# Designing a minibinder for a copper(I)-binding protein

The target is a copper(I)-binding protein.

Target sequence: MKRTIHTLAALSLCVASLDAFAAPPAVSNCWVRLLPGNLPSGAYFDVTNPGSAAIEIESVDSDAFGMAMLHRTQRNGSTSTMEMVHTATVPANGTLKFAPGGYHVMLEQPKQPVAIGSTIALTFTFGDGEKTTAQCAVKSPATMVK

Starting binder sequence: QSISFEEFEKRQKKAFKEEVKKNGLSGYKELIFGILSLDSLMSMKFYIEKNNLEPKEGIQEFAKLFAKSLKKAVSQ

The predicted pose of the binder on its target:
């Protein structure tokens, strides 16, 4: 008398897929120094990469501004310059700080009036195609920084 | 020919201080220092150059705008 053994689903492969997901980079302490008029405003934040490989920030988008660009301020002796950068590297198991006087995001072309004390969203696209959205406090140009 | 950042910074800070004085706001020394941060000054210079504005006219306009922003910040 022969027994027919029916389908045991190979569910063991589903467990392996759960281990494949690394935590995406995190963005924290996001704020915007809102400049008056049509002046480019600056966004500042920390990007923490928990992954074992360095990752690139490739672009930033804003719900409140028509243009968002990665920039870096550099000093060379008595000369100071601001340059657009195509990407910014967040080290493996590390943090890249976007702070006044260094890396920042320039925000231009407000889509509508932006209020001090409001919050806007910035969406970061990384080199692996992952996205992270941060909520950023909009602050006065008189906000104290060092 | 564009002006150097250091000369722009000097001129912009002077014009801003004059506007602050006109508005009776000279007592807010730490806020005055903070409002014209390096990044703010670089944004002003970038805007002037991108839009082919005369530095003298741009500097005066921004001094007035930032004095107005300071006034708003201290009245909250």
């Amino acid at each position: 008398m022969k027994r027919t053994i029916h389908t045991l689903a190979a569910l063991s492969l589903c467990v392996a897929s759960l281990d494949a997901f690394a935590a995406p980079p995190a963005v924290s302490n996001c704020w915007v120094r809102l400049l008056p008029g049509n002046l480019p405003s600056g966004a500042y934040f920390d990007v923490t990469n928990p992954g074992s490989a360095a990752i690139e920030i490739e672009s930033v988008d804003s719900d409140a501004f028509g243009m968002a660009m990665l920039h870096r301020t550099q000093r060379n002796g008595s000369t100071s310059t601001m340059e657009m950068v195509h990407t910014a590297t967040v080290p493996a198991n590390g943090t890249l700080k976007f702070a006044p006087g260094g890396y920042h995001v320039m925000l231009e072309q407000p889509k509508q009036p932006v209020a001090i004390g409001s919050t806007i969203a910035l969406t970061f696209t990384f080199g692996d195609g992952e996205k992270t959205t941060a909520q950023c406090a909009v602050k006065s140009p008189a906000t104290m920084v060092k | 020919q564009s002006i150097s950042f250091e000369e722009f910074e000097k001129r912009q800070k002077k014009a801003f201080k004059e506007e602050v004085k006109k508005n009776g706001l000279s007592g807010y020394k730490e806020l005055i220092f903070g409002i014209l941060s390096l990044d703010s000054l670089m944004s002003m210079k970038f805007y002037i150059e991108k839009n082919n504005l005369e530095p003298k006219e741009g500097i005066q306009e921004f001094a007035k705008l930032f004095a107005k922003s300071l006034k708003k910040a201290v009245s909250q």

All structures and changes in binding described here are computed predictions, not laboratory measurements.

## Binder helices 3 and 4

What happens when the starting binder, our first baseline, receives M42S in helix 3 and L65Y in helix 4?

Result: Predicted affinity falls, and the baseline stays. Originally, binder Met42 lies against target Ser80, Thr81 and Met82, and binder Leu65 against target Pro36. Serine may cover too little, or tyrosine may be too bulky, but the mutant cannot be placed reliably enough to tell.

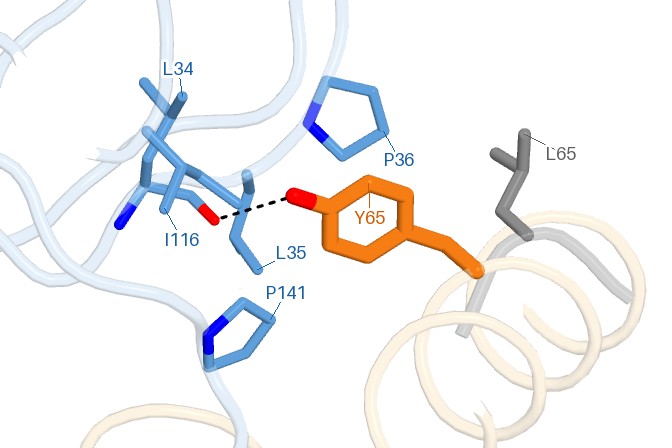
L65Y near target Leu35, Pro36 and Pro141, with the old side chain gray, the new one orange and target residues blue. The close-ups each come from a single predicted structure, whose polar contacts are dashed; the discussion ignores those that don't recur across predictions.

How does S69A, in helix 4, affect the design?

Result: Predicted affinity rises sharply, making this mutant the baseline. Binder Ser69 only grazes target Pro36 and Pro141, and alanine makes no lasting contact. Alanine favors helices and has no hydroxyl to satisfy, so the benefit may be indirect. Elsewhere, binder Phe33 gains contact with target Met144, and binder Asp39 forms a salt bridge with target Arg33.

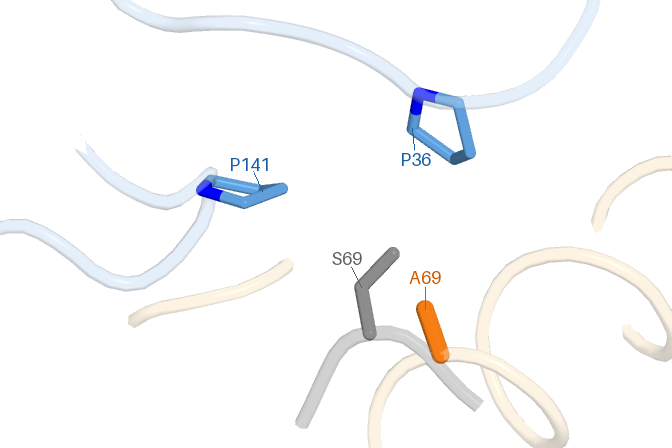
S69A beside target Pro36 and Pro141.

What does L31V do in helix 2?

Result: The mutation lowers predicted affinity and is dropped. Leucine and valine both merely brush target Ala142, which explains little. The new contacts of binder Phe33 and Asp39 disappear, and valine's branching near the backbone may suit the helix less well.

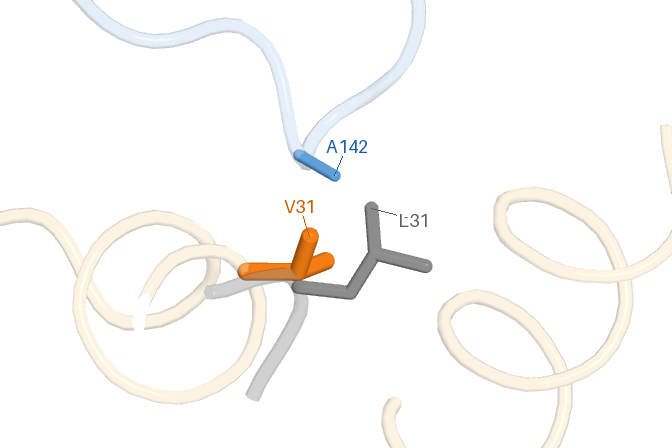
L31V beside target Ala142.

## Around binder position 34

How does the binder respond to G34Y in helix 2 together with F62W in helix 4?

Result: Predicted affinity falls steeply, so neither is kept. Binder Gly34 skims target Arg33, Pro141, Ala142 and Met144, whereas tyrosine rests on target Met144 and Val145. Binder Trp62 retains phenylalanine's contact with target Leu39. Either larger side chain could disturb the fit.

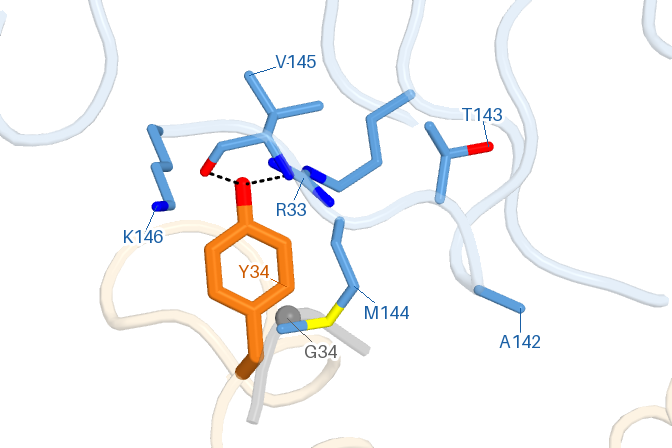
G34Y among target Arg33, Ala142, Met144 and Val145.

What about G34M alone?

Result: There is a large fall in predicted affinity, and glycine stays. Binder Met34 hydrogen-bonds to target Arg33 through its backbone but gains no steady side-chain packing, while binder Phe33 leaves target Met144. Both mutants at this position suggest that helix 2 comes too close to the target here to accept bulk.

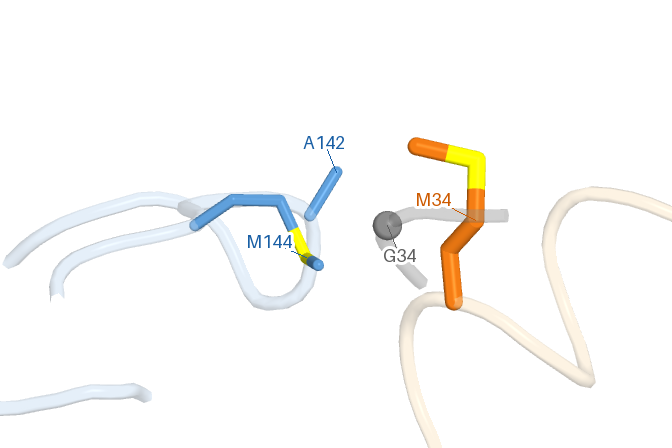
G34M beside target Ala142 and Met144.

## The target's Ser80 strand and Leu39 loop

What follows from M42F in binder helix 3?

Result: Predicted affinity holds about level, and the baseline stands. Phenylalanine keeps methionine's contacts with target Ser80, Thr81 and Met82 and also reaches target Thr73. A ring apparently fits, though the added packing brings no clear benefit.

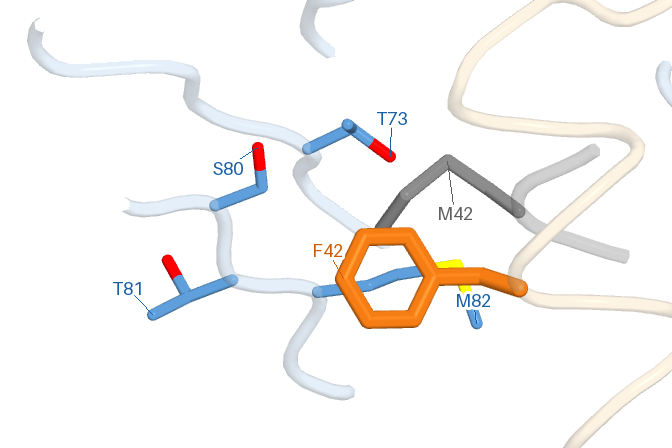
M42F with target Thr73, Ser80, Thr81 and Met82.

Which way does F62D, in helix 4, move the prediction?

Result: Predicted affinity falls a long way, and the mutant is set aside. Binder Phe62 covers target Leu39, which aspartate hardly reaches. The likely cost is exchanging hydrophobic packing for a charge beside a nonpolar side chain.

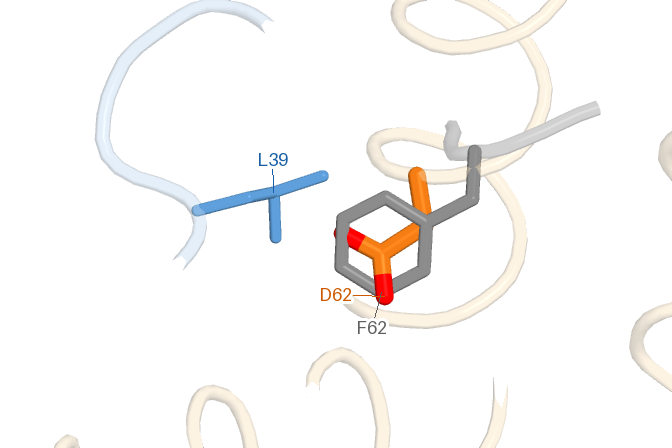
F62D beside target Leu39.

Back in helix 3, how does M42H compare with the baseline?

Result: Predicted affinity rises, and M42H joins S69A in the baseline. Like methionine, histidine lies against target Ser80, Thr81 and Met82, but it also hydrogen-bonds to that serine. Phenylalanine's ring cannot make this bond, which may explain the difference. Binder Glu9 also gains a salt bridge with target Arg75. The bridge from binder Asp39 to target Arg33 is lost, so it appears dispensable.

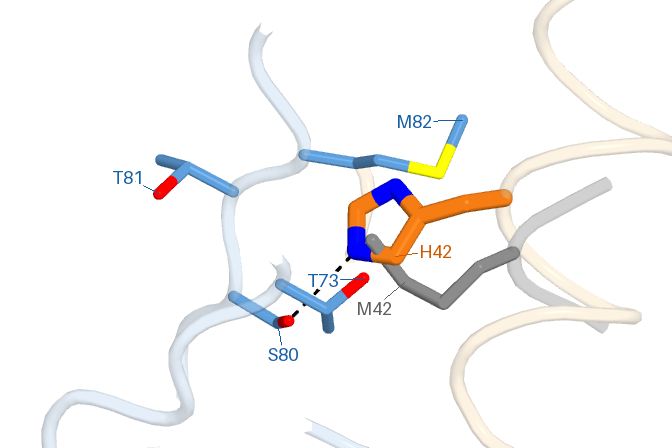
M42H with target Thr73, Ser80, Thr81 and Met82.

## The binder's loop at position 37 and the surrounding helices

What is the effect of pairing I35P in helix 2 with S37V in the following loop?

Result: The pair brings a steep fall in predicted affinity and is discarded. Binder Ile35 sits against target Pro141 and Ala142, whereas proline meets target Pro100. At binder position 37, valine, like serine, scarcely reaches target Arg33. Helix 3 loses contacts with target Leu35, Leu39 and Pro40. Proline lacks the backbone hydrogen that helices use for bonding and may shift the binder, although its effect is not isolated.

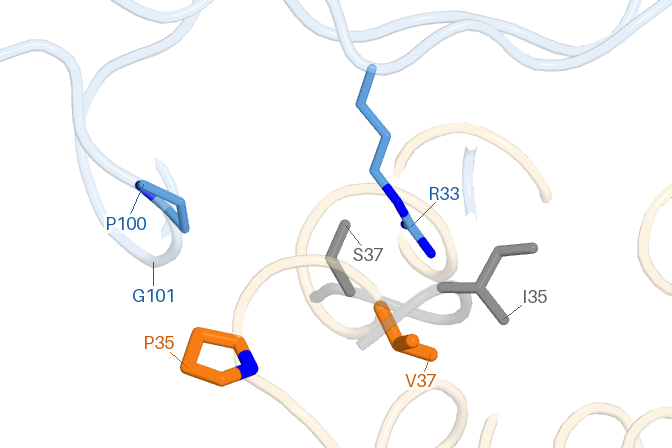
I35P and S37V near target Arg33, Pro100 and Gly101, with the old binder overlaid on the new pose.

What does A73L change near the end of helix 4?

Result: Predicted affinity is essentially unchanged, so alanine remains. Binder Ala73 lightly touches target Ser140 and Ala142, and leucine settles against that serine. A hydrophobic side chain probably gains little from such a small, polar partner.

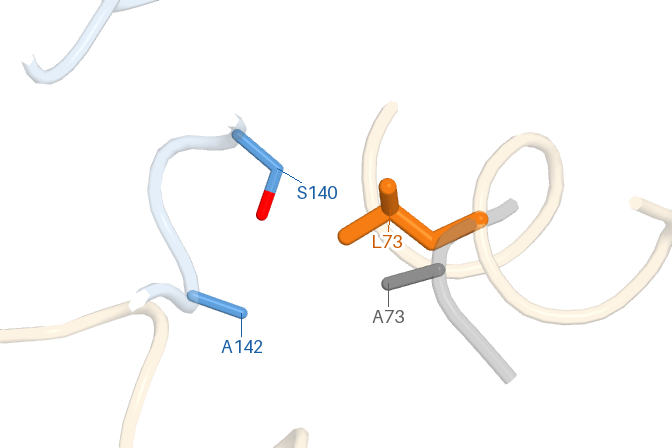
A73L beside target Ser140 and Ala142.

How does helix 2 take the charge introduced by L31E?

Result: Little changes in predicted affinity, and the baseline is retained. Binder Leu31 contacts target Ala142 and Met144, while glutamate keeps only the former. The backbone of binder Gly34 gains a hydrogen bond to target Arg33, perhaps offsetting the lost packing.

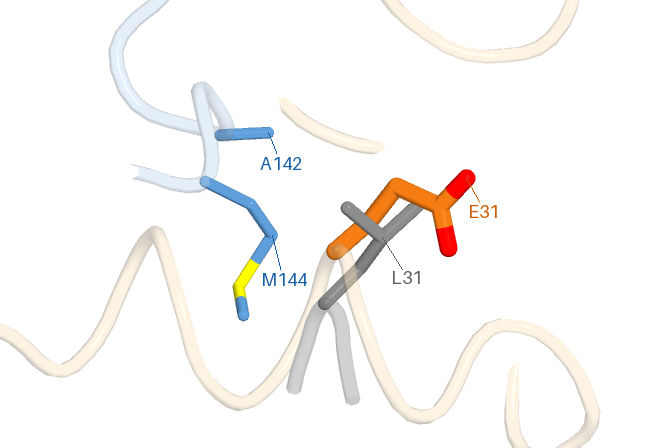
L31E beside target Ala142 and Met144.

And what of A73I in helix 4?

Result: Predicted affinity stays about the same, and the mutation is not adopted. Isoleucine leans on target Pro141, where alanine has only glancing contacts nearby. With neither leucine nor isoleucine helping, this position seems peripheral.

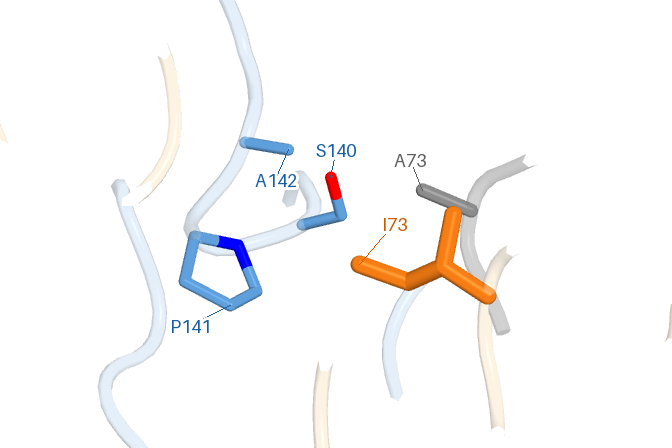
A73I near target Ser140, Pro141 and Ala142.

What happens when helix 3 carries both M44R and F46Y?

Result: Predicted affinity falls heavily, and both are left behind. Binder Met44 rests on target Leu39, but arginine finds no stable partner. Binder Phe46 touches target Pro40 and Met106, and tyrosine keeps only the latter. Losing hydrophobic cover on target Leu39 is a plausible cause, echoing F62D, though the tyrosine may contribute.

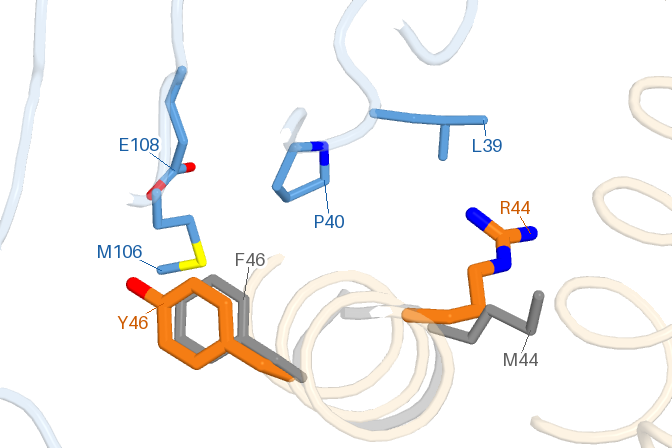
M44R and F46Y with target Leu39, Pro40, Met106 and Glu108.

How does L31E in helix 2 fare alongside the loop mutation S37E?

Result: Together they raise predicted affinity, and both enter the baseline. Binder Glu31 again keeps contact with target Ala142. Where binder Ser37 only skirts target Arg33, glutamate forms a salt bridge with it and lies against target Pro100. Since L31E alone changes little, the new charge pair probably drives the gain, although the mutations could cooperate.

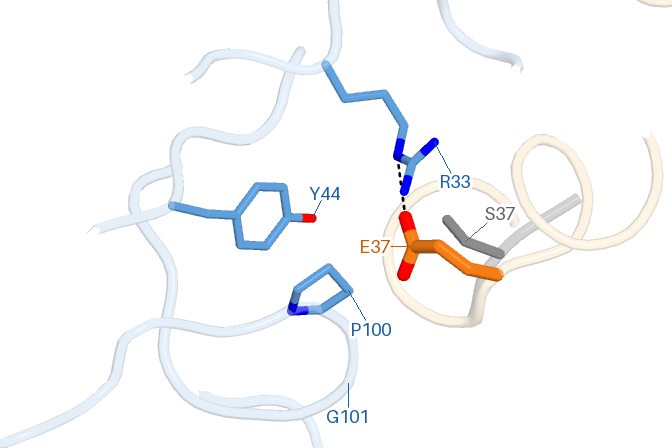
S37E with target Arg33, Tyr44, Pro100 and Gly101.

## The binding face of helix 3

What comes of combining H42V and S43F in this helix?

Result: Predicted affinity falls, leaving the baseline in place. Binder Val42 touches only target Met82, giving up histidine's hydrogen bond to target Ser80. Binder Phe43 spreads across target residues including Leu35, Pro40 and His104, but loses serine's hydrogen bond to the backbone of target Pro40. Wider packing apparently fails to replace these polar contacts, though the mutations cannot be judged separately.

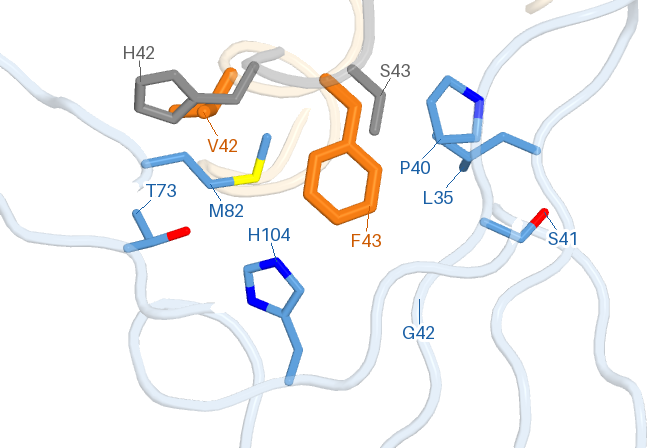
H42V and S43F among target Leu35, Pro40, Thr73, Met82 and His104.

What does D39S do near the start of helix 3?

Result: A large fall in predicted affinity follows, and aspartate stays. Binder Asp39 hydrogen-bonds to target Tyr44, Thr73 and the Gly101 backbone, and rests against target His104. Serine holds none of these contacts, and the binder docks differently. This suggests that the carboxylate anchors the pose in a way that a short hydroxyl side chain cannot.

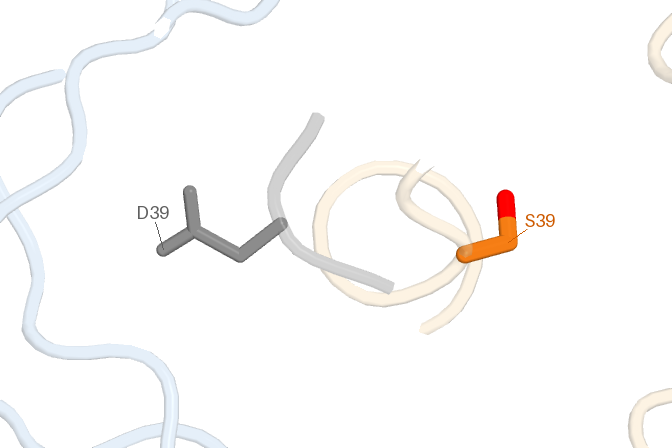
D39S with the old binder overlaid on the new pose and no target residue near enough to draw.

How do S40E and F46I act together in the same helix?

Result: Predicted affinity falls, and neither is carried forward. Binder Glu40 keeps serine's contact with target Leu35 and adds a salt bridge to target Arg33. Binder Ile46 loses phenylalanine's packing against target Pro40 and Met106, only grazing target Met82. Binder Ser43 and Lys50 also lose their bonds to target Pro40 and Glu108, respectively. These losses may outweigh the new bridge, and either mutation could be responsible.

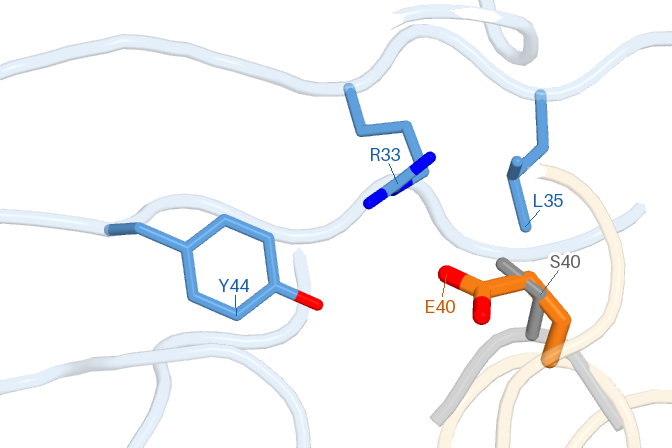
S40E with target Arg33, Leu35 and Tyr44.

## The whole interface

The best design carries L31E, S37E, M42H and S69A, and its predicted affinity is far above that of the starting binder.

Final binder sequence: QSISFEEFEKRQKKAFKEEVKKNGLSGYKEEIFGILELDSLHSMKFYIEKNNLEPKEGIQEFAKLFAKALKKAVSQ

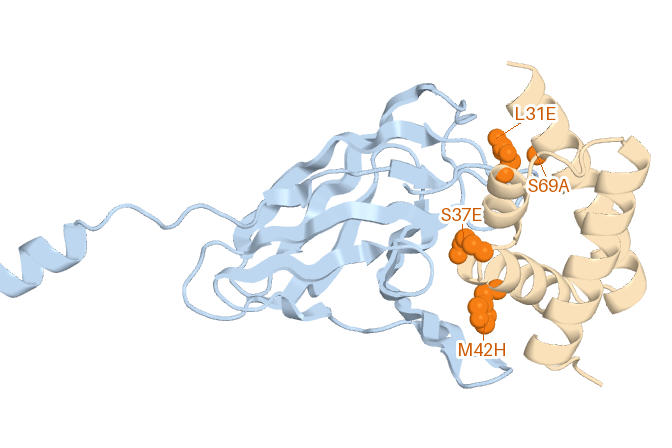
The final complex, with the target pale blue, the binder pale orange and the side chains changed by L31E, S37E, M42H and S69A as orange spheres.

The predictions favor a binder with well-placed polar groups in and beside helix 3. Binder Asp39 appears central, bonding to target Tyr44, Thr73 and Gly101. Binder His42 combines packing with a hydrogen bond to target Ser80. On the evidence of paired mutations, binder Glu37 suits target Arg33, and the small binder Ser43 suits the backbone of target Pro40.

The target's loop from Leu35 to Pro40 calls for hydrophobic cover, supplied in the models by binder Met44, Phe46, Tyr47, Phe62, Leu65 and Phe66. Small residues are favored at binder positions 34 and 69, glycine and alanine respectively. Binder position 73 tolerates larger hydrophobic residues, and position 31 accepts leucine or glutamate but does less well with valine.

The predictions argue against charges facing target Leu39, bulk at binder position 34, shortening binder Asp39 and, less certainly, proline in helix 2. An added contact seems most useful when it matches the target's local chemistry and leaves the main anchors in place.